# Reading a minibinder interface on peptidyl-tRNA hydrolase

The surface this binder covers on metazoan peptidyl-tRNA hydrolase is made of helices, adjoining loops and part of a strand, mixing charged side chains with nonpolar ones. The binder is a helical protein of 94 residues. Nothing here is measured in a lab: the structures are computed, and each effect is judged from how a prediction model rates the interface.

Target sequence: MIFVVNMDLKMGVGKVAAQVGHATLGTYEKALEYPDGEEAVLLWEHYGARKIVVKGKDTEQLVELQKKARSIGLWTCLIQDAGHTQVKPGSRTVLGVFGEVSEVDQVTSGLKLL

Starting binder: GREEVRRLAERLAEENREALLSSREARRRFIEEIIVRAAAEEVSGEDARGIISNIAVELFSDAERRQEFYEMFRRLLLEFVAREEAEEEAAARR

Modelled complex:
Amino acid sequence: MIFVVNMDLKMGVGKVAAQVGHATLGTYEKALEYPDGEEAVLLWEHYGARKIVVKGKDTEQLVELQKKARSIGLWTCLIQDAGHTQVKPGSRTVLGVFGEVSEVDQVTSGLKLL
Amino acid sequence: GREEVRRLAERLAEENREALLSSREARRRFIEEIIVRAAAEEVSGEDARGIISNIAVELFSDAERRQEFYEMFRRLLLEFVAREEAEEEAAARR
Repeated sequence: MIFVVNMDLKMGVGKVAAQVGHATLGTYEKALEYPDGEEAVLLWEHYGARKIVVKGKDTEQLVELQKKARSIGLWTCLIQDAGHTQVKPGSRTVLGVFGEVSEVDQVTSGLKLL
Repeated sequence: GREEVRRLAERLAEENREALLSSREARRRFIEEIIVRAAAEEVSGEDARGIISNIAVELFSDAERRQEFYEMFRRLLLEFVAREEAEEEAAARR
């Protein structure tokens, strides 16, 4: 499971950690909506539920990456923090992406580790 | 939209059950039709995957056959999206 963090928001470490937590649950739940997603989640959990966190540029990039991921059949969750914190309303904080490694790499290739 | 594609997929699967169980070519043609119809109805690849996944559970009792069907879907979807991107890029250069 890969997480793209919106670096433009200048979120502190604790905020990033919480937002990745939300993205984990949201992406996990999206995958569980369908039988092949349920099978994929069981395998992912069995092998240690690996999570990779990468840097994204801004809200626009996260939206574009989600559209690409969805177009090739990947499960996603795009987290929005609607003014409960110091983040501007309508901002997208973290994108979660789940699926086959080679397919996820097509979406997130070139993004650096956080 | 999605409901229309789902109903079409279920009808085609019911009408072609024997062919889908016995013919790889029938499975390929079925999956391709659903992908094309999903695109025409502006249904995402993710939602089309969900429709295909639910049909696979009803068609195939064993996990190996379901996994083969899912892999065929993913391959054909990637091929479709690549063709769509090539067409969009060509149009943008005009």

Each design is built on, and compared with, the best design so far. Residues belong to the binder unless marked as the target's.

## 1. E46A and Y70E

Q: What happens with E46A in helix 3 and Y70E in helix 4?

A: The predicted effect is strongly negative. E46 lies against target K30, G73 and W75 and forms a salt bridge with target R70, while Y70 touches target D36. Alanine may leave a gap, and the new glutamate may repel that aspartate, but the model cannot place this binder reliably.

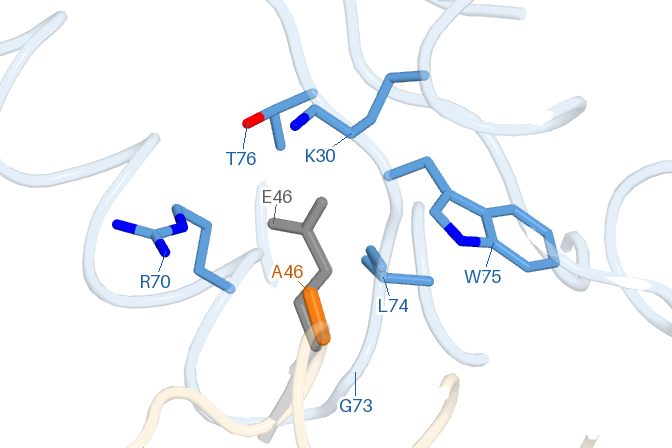
E46A (old side chain gray, new orange) is overlaid on the earlier pose beside target K30, R70 and W75 (blue). Only one of the repeated predictions is pictured each time, with dashes for its possible hydrogen bonds; a bond that most other predictions lack is treated as absent in the text.

## 2. D47N and S53V

Q: How does helix 3 take D47N with S53V?

A: The predicted effect is large and negative. Asparagine cannot keep D47's salt bridge to target R70, and valine lacks the hydroxyl S53 offers target D36. With no dependable pose, neither loss can be singled out.

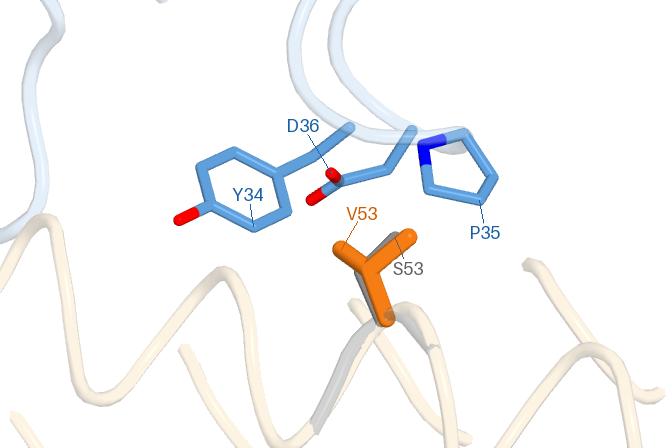
S53V is overlaid on the earlier pose near target Y34, P35 and D36.

## 3. S44D and A63P

Q: What about S44D, in the loop before helix 3, with A63P in helix 4?

A: The predicted effect is positive, and both mutations carry forward. S44's hydrogen bond to target R70 becomes a salt bridge, plausibly a better match for the charged arginine. Position 63 has no lasting target contact either way, though proline could contribute by stiffening the binder.

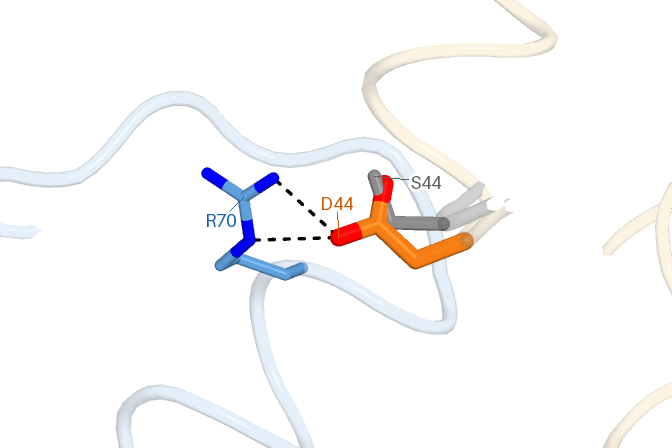
S44D is shown with target R70.

## 4. D47S and Y70F

Q: What follows from D47S and Y70F?

A: Here the predicted effect is negative. Serine gives up the salt bridge to target R70, while phenylalanine still touches target D36, and E46 gains contact with target G73. The lost charge pair is a possible cause, but so is the missing tyrosine hydroxyl.

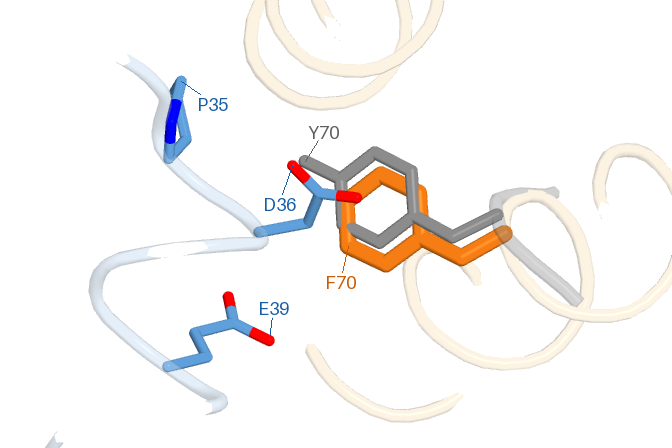
Y70F appears beside target P35, D36 and E39.

## 5. E46Y and R49L

Q: Suppose helix 3 receives E46Y and R49L?

A: The pair has a strongly negative predicted effect. It removes E46's salt bridges to target K30 and R70, along with R49's salt bridge to target D36 and hydrogen bond to the target G73 backbone. Tyrosine may also be too bulky, though no trustworthy pose emerges to check.

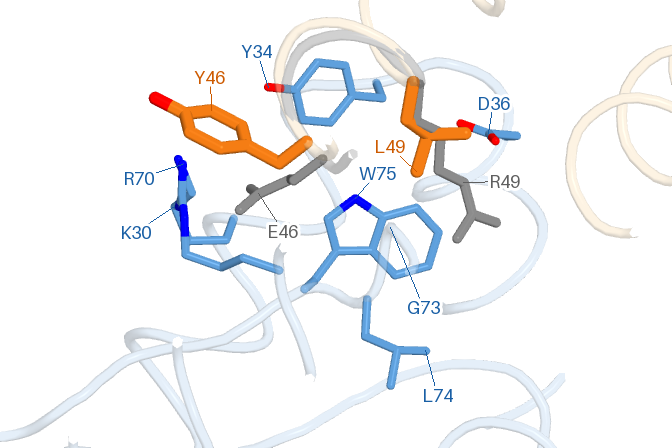
E46Y and R49L are overlaid on the earlier pose among target D36, R70, G73 and W75.

## 6. N54R and Y70N

Q: What do N54R in helix 3 and Y70N in helix 4 bring?

A: Their predicted effect is positive, making this the best design so far. N54 only grazes target P35; the longer arginine rests against it and hydrogen-bonds to the target E33 backbone. N70 keeps contact with target D36. E46 trades its salt bridge with target K30 for a hydrogen bond and packing with target Y34, and Q67 loses its hydrogen bond to target E39. Arginine's reach may explain the gain, but it is not tested alone.

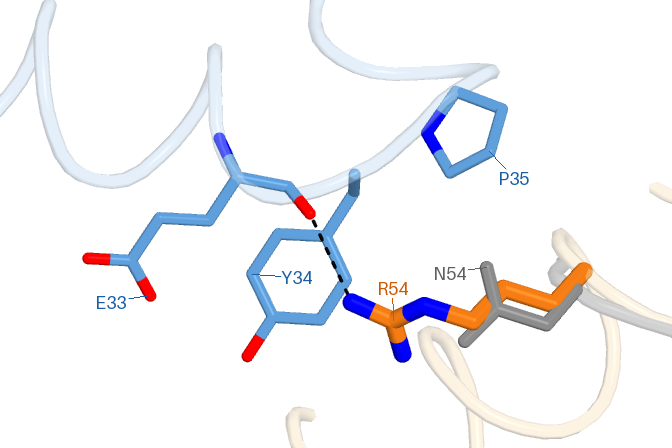
N54R is shown with target E33, Y34 and P35.

## 7. S53R and E85F

Q: How does S53R fare alongside E85F in helix 4?

A: The predicted effect is sharply negative. S53 sits against target P35 and D36, where arginine may not fit, and phenylalanine forfeits E85's salt bridge to target K68. The binder's placement becomes uncertain, so both explanations are tentative.

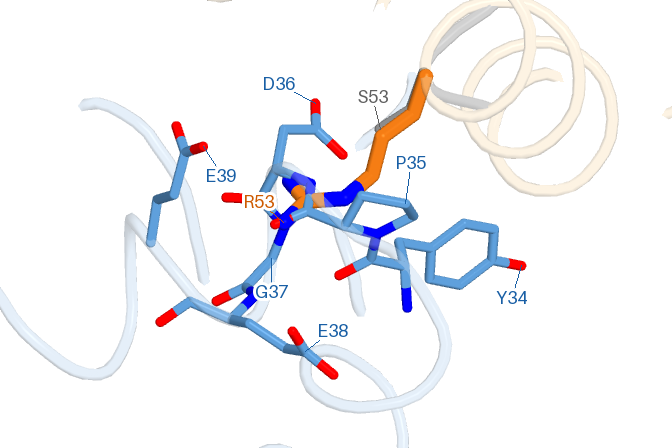
S53R is overlaid on the earlier pose near target P35, D36 and E39.

## 8. V36E and D44S

Q: What if V36E in helix 2 accompanies D44S?

A: A large negative effect is predicted, with no reliable pose. Restoring serine removes the salt bridge from position 44 to target R70, yet the starting design manages with serine. V36 has no regular target contact, so glutamate there might instead disturb the binder's own fold.

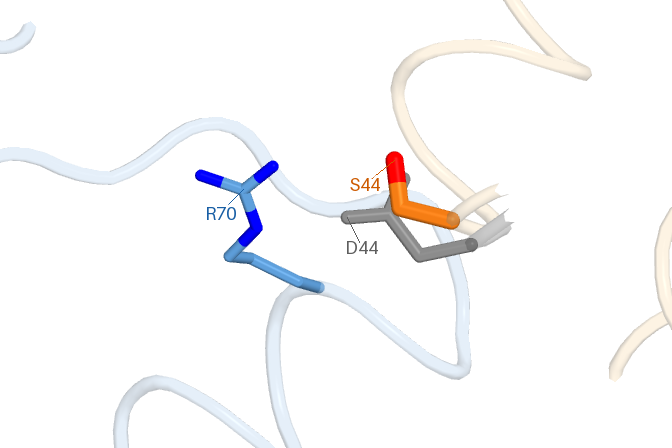
D44S is overlaid on the earlier pose beside target R70.

## 9. E46H and S53D

Q: What comes of E46H with S53D?

A: The predicted effect is strongly negative. Histidine still touches target Y34, R70 and W75 but loses glutamate's salt bridge and side-chain hydrogen bond. D53 puts an acid against target D36, which probably repels it. R54 also leaves target P35, and new salt bridges from D47 and R74 do not compensate.

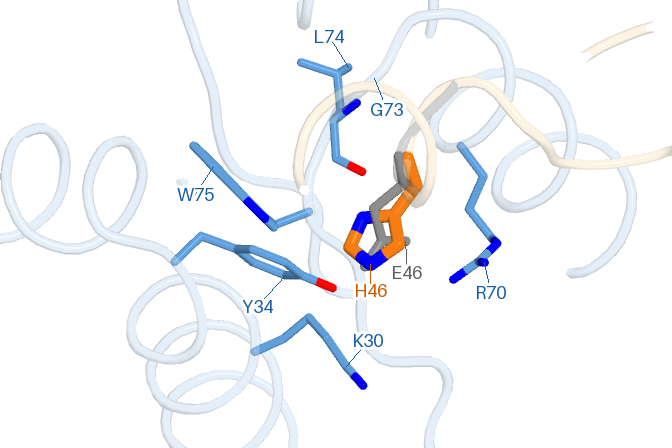
E46H sits among target Y34, R70 and W75.

## 10. G45Q and G50E

Q: What do G45Q and G50E do to helix 3?

A: They have a large negative predicted effect. G45 makes a backbone-to-backbone hydrogen bond with target R70, and G50 just brushes target Y34. Long side chains could obstruct such a close approach, although the model settles on no clear pose.

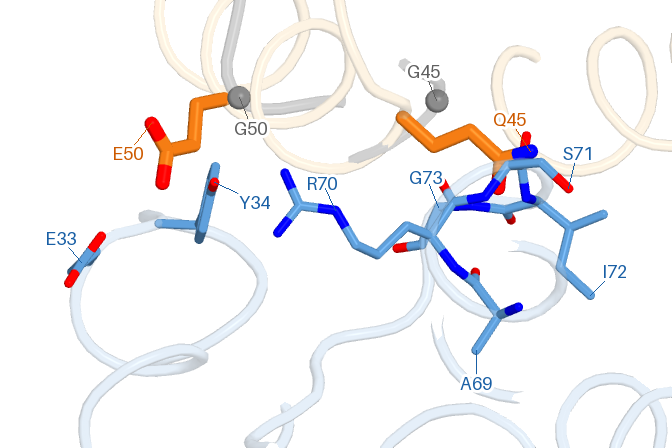
G45Q and G50E are overlaid on the earlier pose near target Y34, R70 and S71.

## 11. G45N and R74K

Q: And G45N with R74K in helix 4?

A: The predicted effect is strongly negative, and the pose is uncertain. Lysine retains the charge R74 uses to pair with target E103, though with less reach. Suspicion therefore leans toward asparagine crowding the backbone contact with target R70.

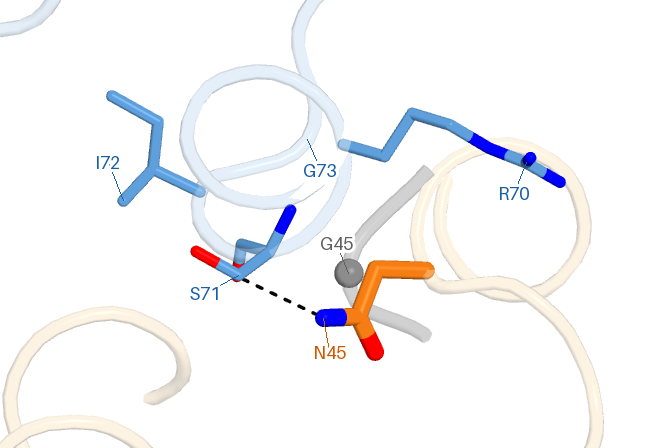
G45N is shown near target R70, S71 and G73.

## 12. G45Y and E46T

Q: How do the neighbours G45Y and E46T perform?

A: Their predicted effect is heavily negative. Both original residues hydrogen-bond through their backbones to target R70. A ring at 45 may block that approach, while short, branched threonine may poorly cover target Y34 and W75. No credible pose is available to confirm either.

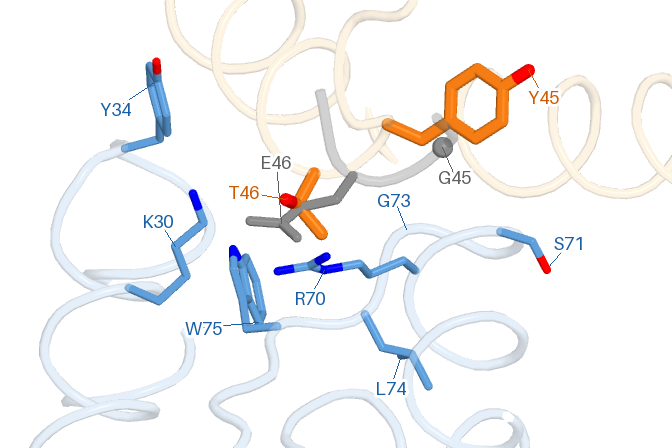
G45Y and E46T appear with target Y34, R70 and W75.

## 13. R74G and L77F

Q: What happens to helix 4 with R74G and L77F?

A: The prediction is a large negative effect, without a dependable pose. Glycine removes the salt bridge to target E103 and tends to loosen helices. Phenylalanine may be too large where L77 meets target I72.

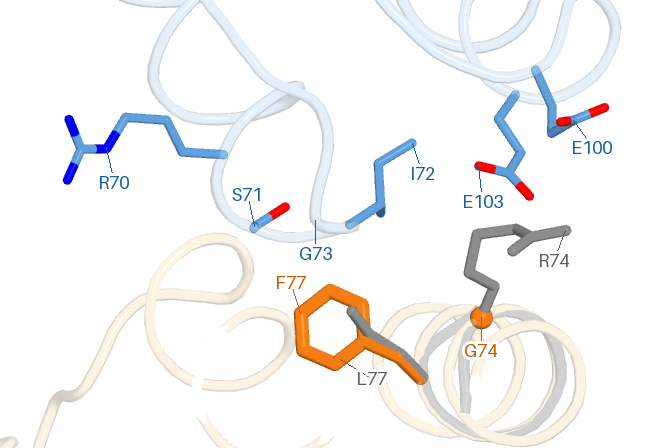
R74G and L77F are overlaid on the earlier pose near target I72, E100 and E103.

## 14. E46Q and R74A

Q: What is the result of E46Q with R74A?

A: The predicted effect is strongly negative. Glutamine keeps much of glutamate's contact but replaces the salt bridge to target R70 with a hydrogen bond. Alanine scarcely reaches target E103, so charge pairing is lost on both helices, and either loss may matter.

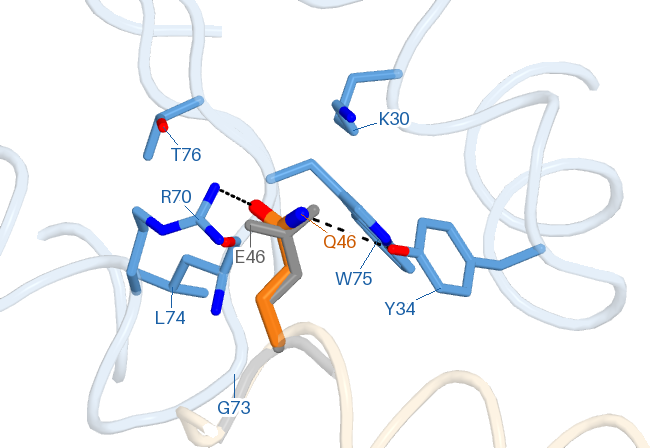
E46Q is shown among target K30, Y34, R70 and W75.

## 15. E46Q and G50S

Q: What if E46Q is paired with G50S instead?

A: The predicted effect is negative, though less so than in design 14. Q46 hydrogen-bonds to target Y34, R70 and L74 but no longer lies against target K30 or W75. S50 presses on target Y34, D47 pairs with target R70, and R54 leaves target P35. The comparison suggests that R74A costs more than G50S.

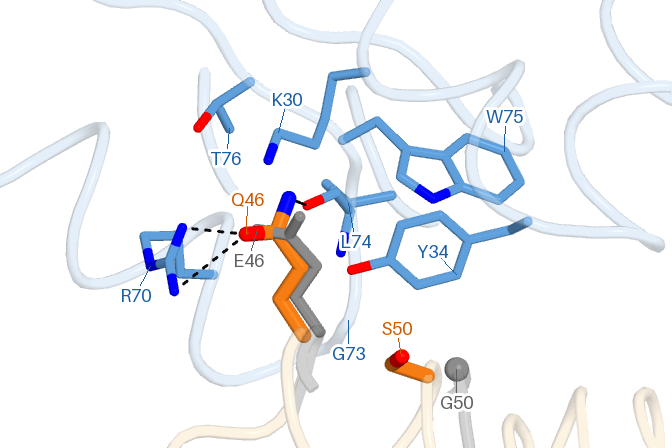
E46Q and G50S appear beside target Y34, R70 and L74.

## 16. E46D and E85Y

Q: How do E46D and E85Y turn out?

A: A strongly negative effect is predicted. Aspartate keeps the salt bridge to target R70 but withdraws from target K30, Y34 and W75, even as D47 gains polar contacts nearby. Y85 hardly meets target K68, losing that salt bridge. Keeping the charge at 46 is not enough for this pair.

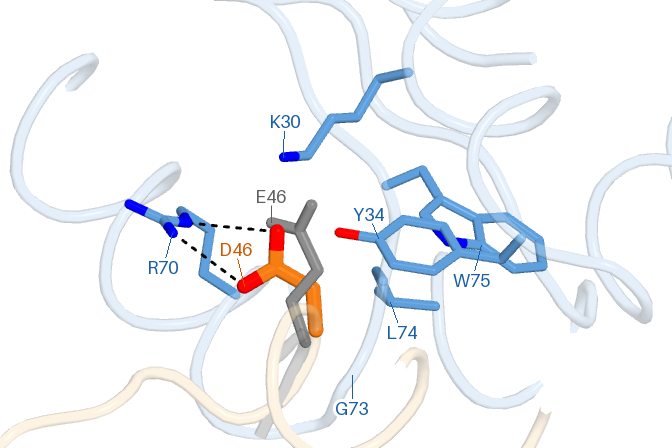
E46D is shown with target Y34, R70 and W75.

## 17. E46N and L77V

Q: What about E46N with L77V?

A: The predicted effect is large and negative. Asparagine hydrogen-bonds to target Y34 and L74, but loses the salt bridge and the packing against target K30, Y34 and W75. Valine still touches target I72. Both side chains are shorter, so thinner packing is a plausible cause.

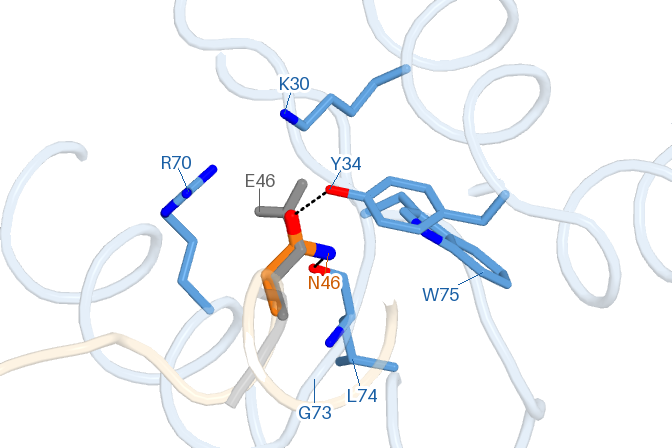
E46N sits near target Y34, R70 and L74.

## 18. S53T and L78I

Q: What do S53T and L78I change?

A: The predicted effect is essentially neutral, and neither mutation is kept. Threonine stays against target P35 and D36 without serine's hydrogen bonds, suggesting those bonds are dispensable. Isoleucine keeps target I72 and also touches target E103, while R49 and N70 lose some packing.

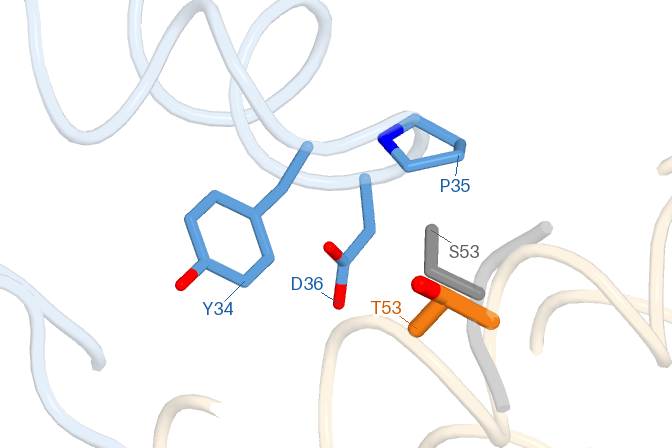
S53T appears with target Y34, P35 and D36.

## 19. E46L and Q67R

Q: What follows from E46L with Q67R in helix 4?

A: The predicted effect is positive, and both mutations are kept. Leucine nestles among target Y34, R70, G73, L74 and W75, with backbone hydrogen bonds to target Y34 and R70. Glutamate's salt bridge goes, but D47 now pairs with target R70. R67 forms a salt bridge to target E39 where glutamine had no lasting contact, and S53 loses its hydrogen bonds. Nonpolar filling and the new charge pair may both help.

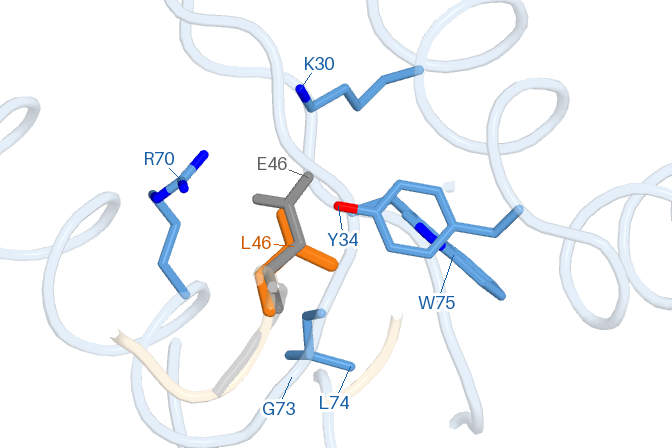
E46L sits among target Y34, R70, G73, L74 and W75.

## What this target wants from a binder

Design 19 is the best overall, carrying S44D, E46L, N54R, A63P, Q67R and Y70N. Its modelled interface is confident and rates far above the starting one.

Final binder: GREEVRRLAERLAEENREALLSSREARRRFIEEIIVRAAAEEVDGLDARGIISRIAVELFSDPERRREFNEMFRRLLLEFVAREEAEEEAAARR

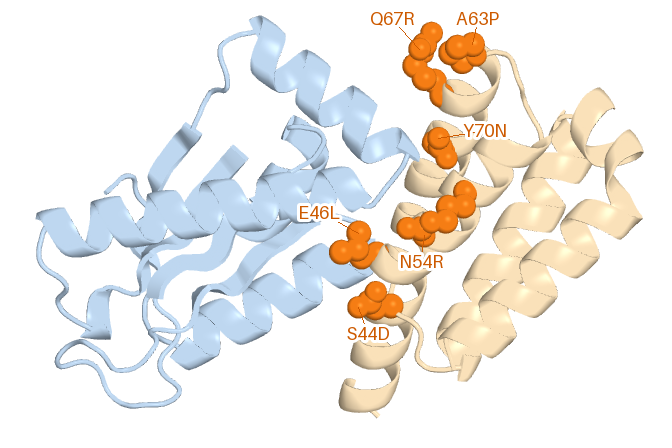
The whole final complex shows the target in pale blue, the binder in pale orange and the changed side chains as orange spheres.

Because the mutations come in pairs, each position's preference is an inference. The predictions favor a close backbone approach to target R70, with glycine at 45 and acids at 44 and 47. Position 46 appears to need a side chain that fills the space by target Y34 and W75: leucine features in the best design, and glutamate also serves.

Around that core, they favor arginines at 49, 67 and 74 facing target D36, E39 and E103, another at 54 reaching the target E33 backbone, and glutamate at 85 opposite target K68. Serine or threonine at 53 and valine at 57 sit against target P35, while aliphatic side chains at 77, 78 and 81 cover target I72.

The predictions argue against side chains at 45 or 50, short or aromatic residues at 46, bulk or charge at 53, and giving up the arginine at 74.